Engineer: The target is a YbjN domain-containing protein from a Chloroflexota bacterium: MSKLDPFLEHLRFLGYEVQPDEQYVRAYHPTRWNLLVREFRGGVLFTTFLGGSAYAKQHPEAYLALINALNRGATVARFYADKDNDLVMEAYWPGPYDRESFAQFMDLWDEDTREHLVQQRDAPRFFE

The starting binder is a nanobody: EVQLQESGGGLVQAGGSLRLSCAASGSISRYFEVGWYRQAPGKQREVVAVIVKGIGASYVDSVKGRFTISRDNAKNTVYLQMNSLKPEDTAVYYCNVHKFSMPRLEEWGKGTLVTVSS

Predicted starting complex, target first:
């Protein structure tokens, strides 16, 4: 967890409540996506999940089209459906911590995962 | 929201076994994390075992090799098999599920007492 420490400090500064565990860190926020944070392939992997609806199961082609649109518009995030039909939203930080770059990364993450999602007209049907 | 009810606690001699069950009032298959925590008298609640979506099961060091967490999504139930029990395992055991979404959604059971006599 020492490699993660500066990232976690930055998340605390952004208002996250940070709860470390052996293999990962859970970061909770009242208005931002909660984050699963872990070391991955020498860098840091940030993951969150959004539950897929019954509509998403019933309309798999439309769901995949939504996911494709999110990926096309994304700068730092990637999107995919898992085996439970939940949306996985992930971004990978490959290098060492840098305050200014990480601040920008978090802004782009928020744009990719929240703002762009809200812009999709059919998005509410596929989640929760 | 789901409601959680633990069962299977009780008094057991050291070296014995217990199986805790946590019945959920609804589906738990979509929860990011399901797990067991415990709180001994005068101590903070601590994690015992969790199953994390995409990762698997993890355990606190003091129970590794003795305890096994599992779940049966068809029955909406989480289990904790506790073997080779020690007096230091005495605590109230709580079931927890966590839906990793915005905002945070978390549900706790009411707890079940496990007492391990020497």
């Amino acid at each position: 967890m020492s490699k993660l420490d500066p990232f976690l400090e930055h998340l605390r500064f952004l208002g996250y409540e940070v709860q470390p565990d052996e293999q990962y860190v859970r970061a909770y926020h009242p208005t931002r996506w909660n984050l699963l944070v872990r070391e991955f392939r020498g860098g840091v992997l940030f993951t969150t999940f959004l539950g897929g609806s019954a509509y998403a199961k019933q309309h798999p082609e439309a769901y995949l089209a939504l996911i494709n649109a999110l990926n096309r518009g994304a700068t730092v995030a990637r999107f995919y459906a898992d085996k439970d039909n939940d949306l996985v939203m992930e971004a990978y930080w490959p290098g060492p911590y840098d305050r200014e770059s990480f601040a920008q990364f978090m802004d782009l993450w928020d744009e990719d995962t929240r703002e762009h999602l809200v812009q999709q007209r059919d998005a509410p049907r596929f989640f929760e | 929201e789901v409601q959680l009810q633990e069962s299977g606690g009780g008094l057991v001699q050291a070296g014995g076994s217990l199986r805790l069950s946590c019945a959920a009032s609804g589906s738990i298959s979509r929860y990011f994390e399901v797990g067991w925590y415990r709180q001994a008298p005068g101590k903070q609640r601590e994690v015992v075992a969790v199953i994390v979506k995409g990762i698997g099961a993890s355990y606190v060091d003091s129970v590794k090799g003795r305890f096994t967490i599992s779940r049966d999504n068809a029955k909406n139930t989480v289990y904790l098999q506790m073997n080779s029990l020690k007096p230091e395992d005495t605590a109230v055991y709580y079931c927890n599920v966590h839906k990793f979404s915005m905002p945070r959604l978390e549900e706790w059971g009411k707890g079940t007492l496990v007492t391990v006599s020497s």

Where is the site?

Analyst: It spans target strands carrying R26, Y28, L36, R38, F49, D82 and D86, and loops bearing Y24, W33, N34 and D84. Numbering runs sequentially along each chain, not by an antibody scheme. All structures and outcomes here are computed predictions, not measurements.

Engineer: What does F32L in the binder's CDR1 do?

Analyst: It is predicted to be tolerated, with no real gain. The starting design has no reliable placement on the target, so leucine's contacts with target R26 and L36 have no baseline for comparison. F32 stays.

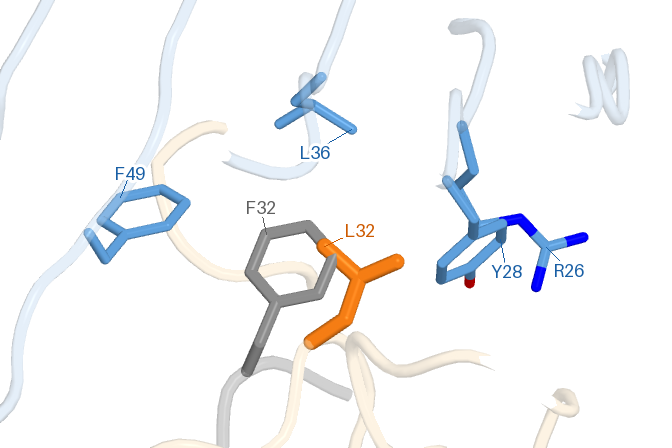
F32L is shown with the old side chain in gray, the new in orange, and target R26, Y28, L36 and F49 in blue. Dashes in these pictures mark polar contacts in a single prediction; a bond that most other predictions lack is treated as absent in the text.

Engineer: And F100Y in CDR3?

Analyst: Predicted affinity is far higher. The binder now has a defined placement, with tyrosine against target N34, L36 and F49. The added hydroxyl may suit this partly polar patch, though no specific hydrogen bond explains the gain. This mutant becomes the running best.

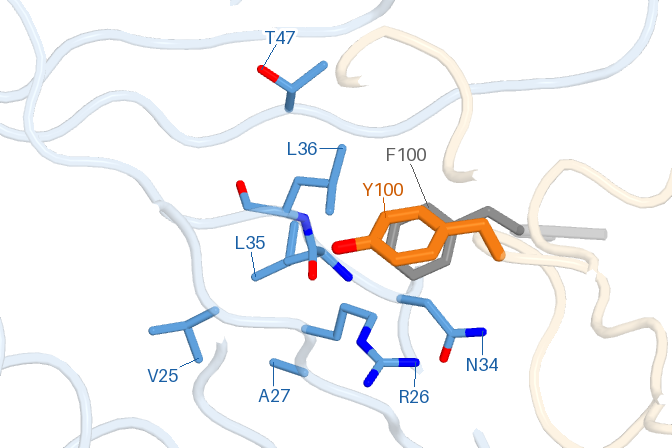
F100Y appears with target R26, N34, L35 and L36.

Engineer: What about S101Y next door?

Analyst: That is expected to reduce affinity. Serine only grazes target W33, N34, F49 and L50, while tyrosine presses against W33, L50 and E128 and hydrogen-bonds to the E128 backbone. However, binder F32 loses target G51, and binder H98 loses target Y28, suggesting that the bulk displaces other residues. Serine stays.

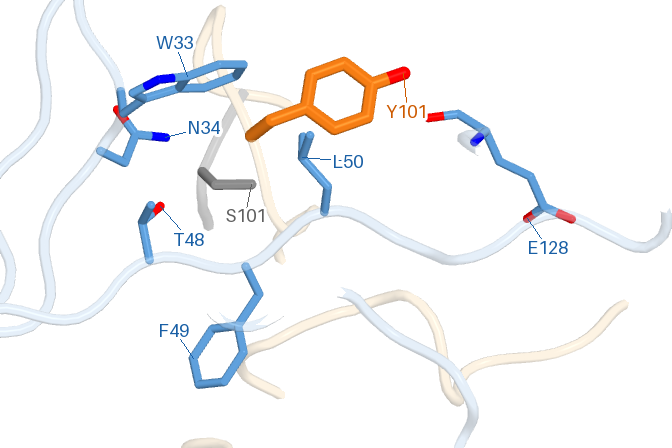
S101Y is drawn with target W33, L50 and E128.

Engineer: How does F32I fare?

Analyst: It is predicted to be damaging. In the running best, phenylalanine covers target F49, L50, G51 and D86; isoleucine keeps only F49. Binder E33 also stops packing against target R26, and binder Y100 against target F49. Branching close to the backbone may disturb the neighbouring residues. The mutation is dropped.

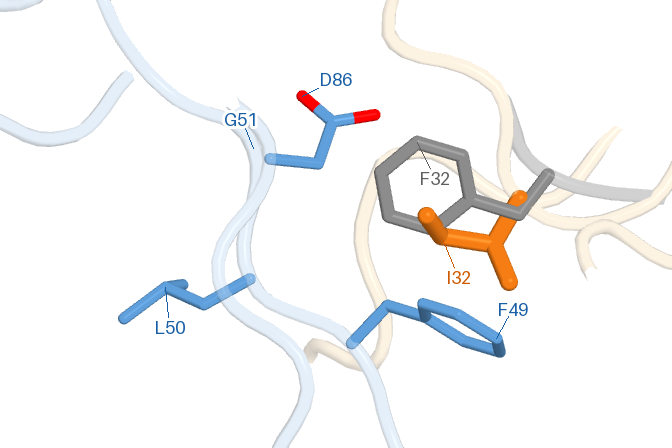
F32I appears beside target F49, L50, G51 and D86.

Engineer: What about S58K/Y100M/P103L/R104A, across CDR2 and CDR3?

Analyst: This mutant is far less likely to bind, by the model, and is discarded. Previously, Y100 lies against target N34, L36 and F49, R104 rests on target P30, and S58 and P103 make glancing contacts. Afterwards, the binder cannot be placed reliably. Losing the tyrosine is a plausible cause, but no mutation is isolated.

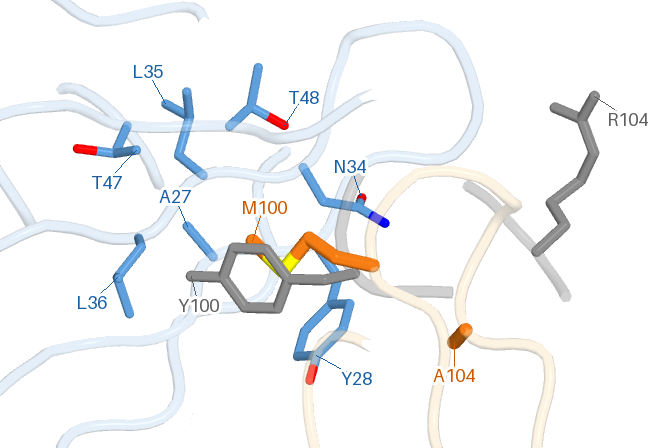
Y100M and R104A are shown with target Y28, N34, L35 and L36.

Engineer: And R30K/G56S/S101A/M102V, across all three CDRs?

Analyst: The combination is predicted to be advantageous. Binder R30 forms a salt bridge with target E128; lysine pairs with D86 instead, hydrogen-bonds to the G52 backbone and still touches E128. S56 brushes target Q23 and Y24, where glycine has no steady contact. A101 grazes target N34, and V102 adds target T31 to methionine's W33 contact. Binder Y37 and V50 also gain hydrogen bonds to target R26 and Y24, respectively. Credit cannot be divided, and all four mutations enter the running best.

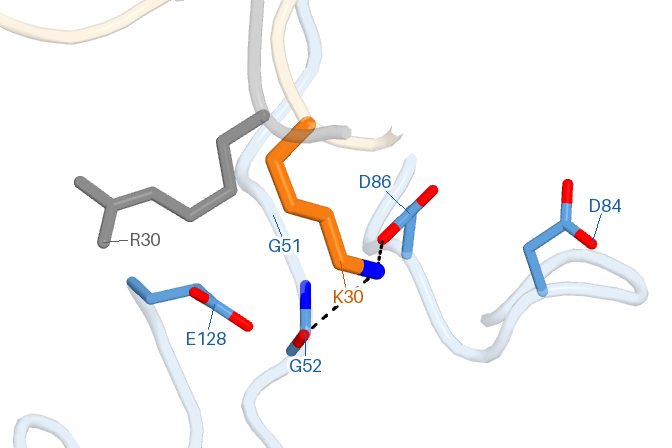
R30K is drawn with target G52, D86 and E128.

Engineer: What happens with K53V in CDR2?

Analyst: Predicted affinity is lower. Lysine lies against target F49 and forms salt bridges with D82, D84 and D86. Valine keeps only F49, probably leaving that acidic cluster short of a countercharge. Binder V50 and V52 also lose contacts with target Y24 and R26, respectively. K53 stays.

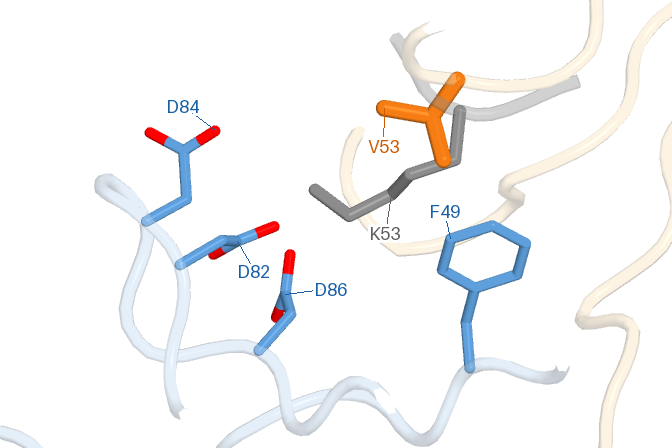
K53V appears with target F49, D82, D84 and D86.

Engineer: And P103V in CDR3?

Analyst: It is predicted to be tolerated. Proline skims target P30, whereas valine settles against H29 and P30. Meanwhile, binder R104 loses its salt bridge to target E17 and its contact with Y28, so gains and losses may cancel. The running best is unchanged.

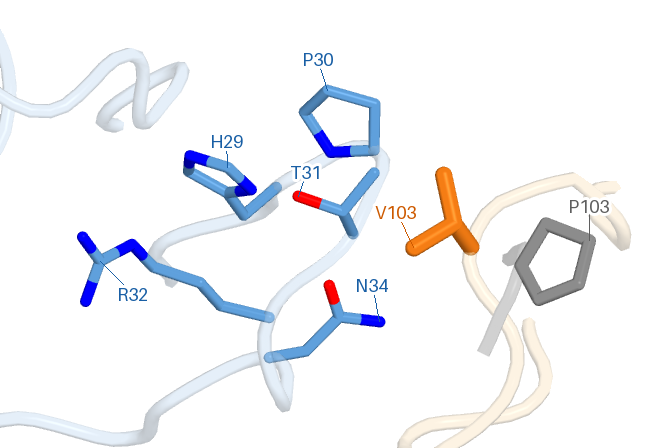
P103V is shown beside target H29, P30 and T31.

Engineer: What does Y59T in CDR2 do?

Analyst: Predicted affinity is about the same. A backbone hydrogen bond to target E22 gives way to a faint contact, and binder D61 approaches that like-charged residue. Binder V50 loses target Y24, and binder E33 its packing against target R26. These changes do not explain the neutral result. Y59 stays.

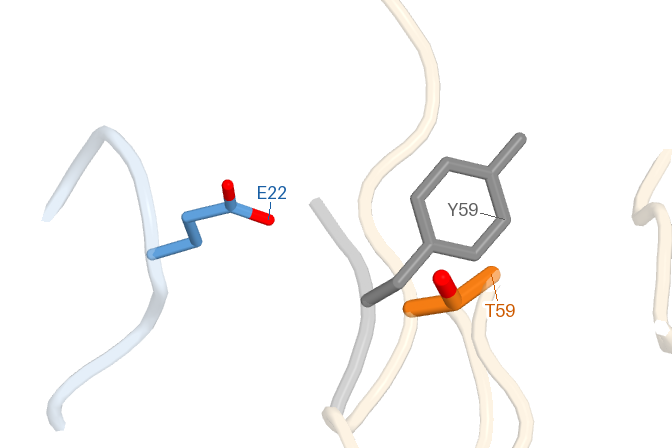
Y59T is drawn with target E22.

Engineer: How about I55Y in the same loop?

Analyst: It is expected to enhance affinity. Isoleucine contacts only target Y24, while tyrosine reaches Q23, Y24, L36 and R38 and hydrogen-bonds to R38. Binder S56 gains hydrogen bonds to target Q23, although binder V50 loses target Y24. A ring with a polar tip seems to suit this mixed surface. Y55 joins the running best.

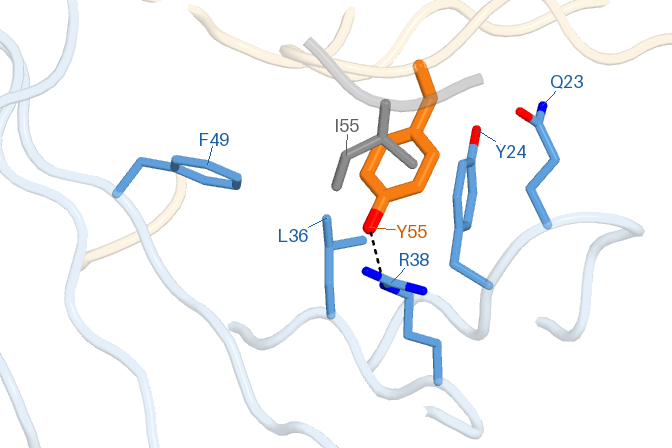
I55Y appears with target Q23, Y24, L36 and R38.

Engineer: And K99L in CDR3?

Analyst: By the model, this mutant is less likely to bind. Both residues make a backbone hydrogen bond to target N34, so the contacts leave the decline unexplained. Lysine is kept.

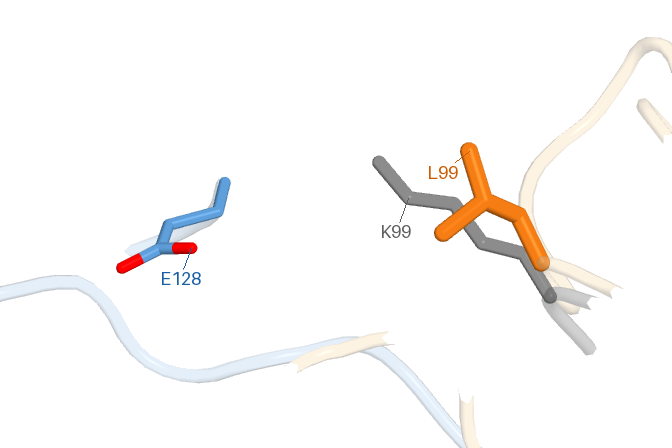
K99L is shown with target E128.

Engineer: What about E33I/V52I/Y100A/L105F, spanning the three CDRs?

Analyst: It is predicted to be severely damaging. I33 still touches target Y28 but lacks glutamate's hydrogen bond to it and salt bridge to R26. A100 keeps target F49 and gains a backbone hydrogen bond to N34, but loses the ring's packing along N34, L35 and L36. I52 adds target R26 to valine's Y24 and L36, and binder position 105 has no steady contact either way. The losses at 33 and 100 are likely causes, though inseparable here. None of these mutations is kept.

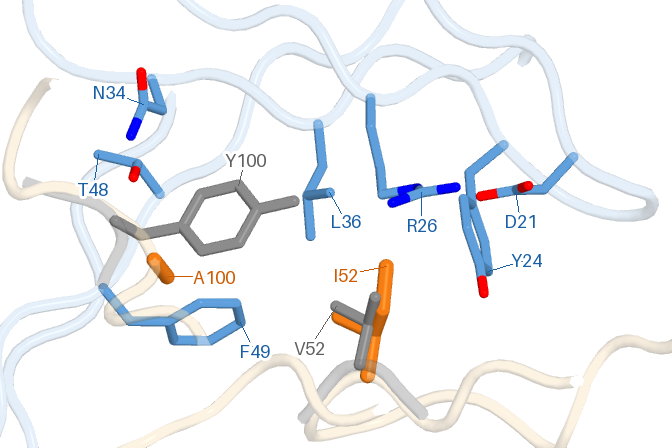
Y100A and V52I appear with target Y24, R26, N34, L36 and F49.

Engineer: What does F32A in CDR1 do?

Analyst: It is predicted to be tolerated. Alanine retains target F49 and gives up L50, G51 and D86, while binder V52 gains target F49 and binder Y100 a backbone hydrogen bond to target T48. Isoleucine sheds the same contacts in an earlier background, so its penalty may reflect shape more than lost coverage. F32 remains.

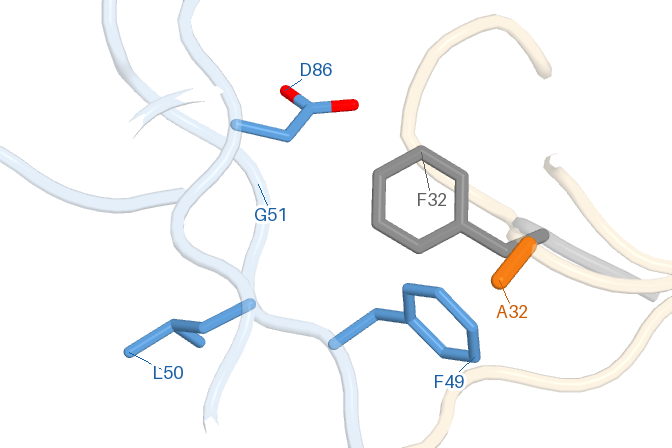
F32A is drawn with target F49, L50, G51 and D86.

Engineer: And Y55L in CDR2?

Analyst: Predicted affinity is lower. Leucine still meets target Y24, L36 and R38 but loses Q23 and the hydrogen bond to R38. Binder S56 also loses its bonds to target Q23, and new binder contacts from S58 and K64 apparently do not compensate. As with isoleucine, hydrophobic contact alone seems to offer less, so tyrosine stays.

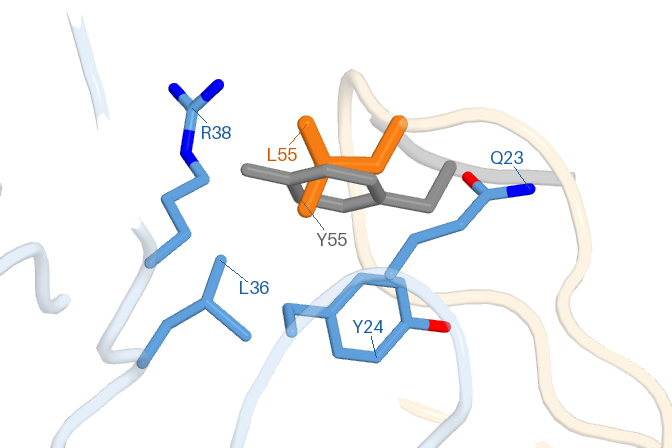
Y55L appears beside target Q23, Y24, L36 and R38.

Engineer: How does K53A fare?

Analyst: It is expected to reduce affinity and is dropped. Alanine hardly reaches target F49 and loses the salt bridges to D82, D84 and D86. Together with valine, this suggests that lysine's charge and reach matter.

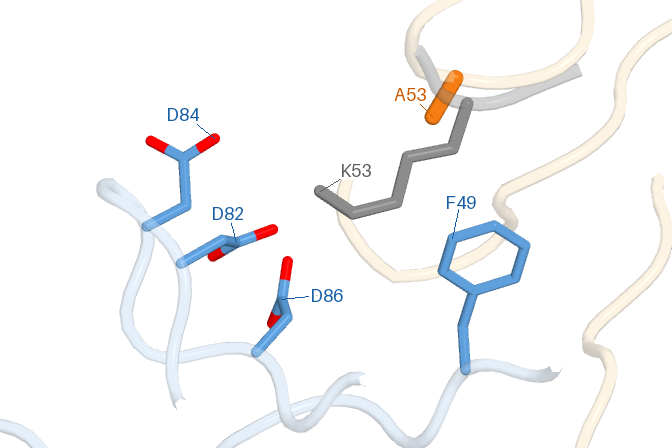
K53A is shown with target F49, D82, D84 and D86.

Engineer: And A101Y in CDR3?

Analyst: It is predicted to be damaging. Both residues contact target W33 and L50, but in the running best alanine also makes backbone hydrogen bonds with T48 and F49, which tyrosine loses. The ring probably holds the loop away from the strand, consistent with S101Y. Alanine stays.

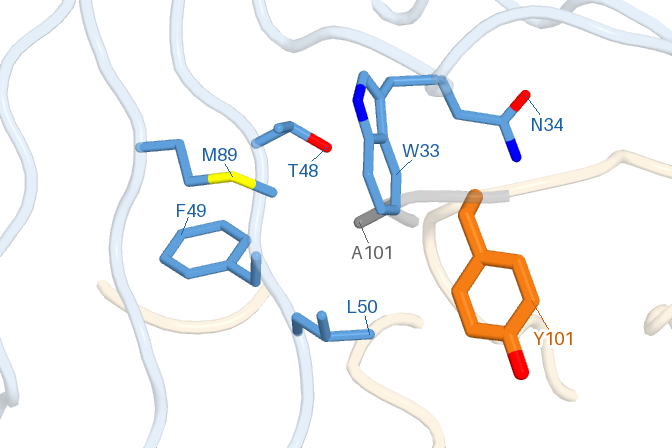
A101Y is drawn with target W33, T48, F49 and L50.

Engineer: Which design is best overall?

Analyst: The R30K/I55Y/G56S/F100Y/S101A/M102V mutant, whose predicted affinity is far higher than the start's and whose interface is confidently modelled: EVQLQESGGGLVQAGGSLRLSCAASGSISKYFEVGWYRQAPGKQREVVAVIVKGYSASYVDSVKGRFTISRDNAKNTVYLQMNSLKPEDTAVYYCNVHKYAVPRLEEWGKGTLVTVSS

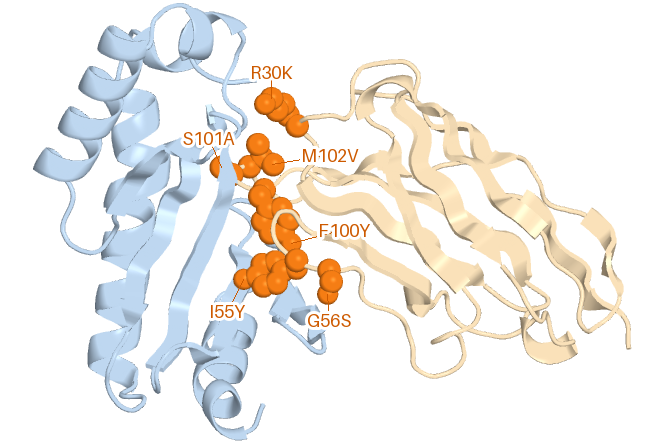
The whole complex shows the target in pale blue, the binder in pale orange, and side chains changed from the start as orange spheres.

Engineer: What does this target want from a binder?

Analyst: The predictions favor tyrosine at binder position 100, against target N34, L36 and F49, and another at 55, beside target Y24 and R38. They favor lysine at 53 for the target's aspartate cluster, and a small residue at 101 that lets the backbone approach target T48 and F49. Binder K30, E33 and R104 pair with target D86, R26 and E17, respectively, though their individual worth is untested. Binder position 32 accepts phenylalanine or alanine, and 59 and 103 allow some variation. The binder changes to avoid are tyrosine at 101, short nonpolar residues at 53, aliphatic residues at 55, isoleucine at 32, leucine at 99 and giving up Y100.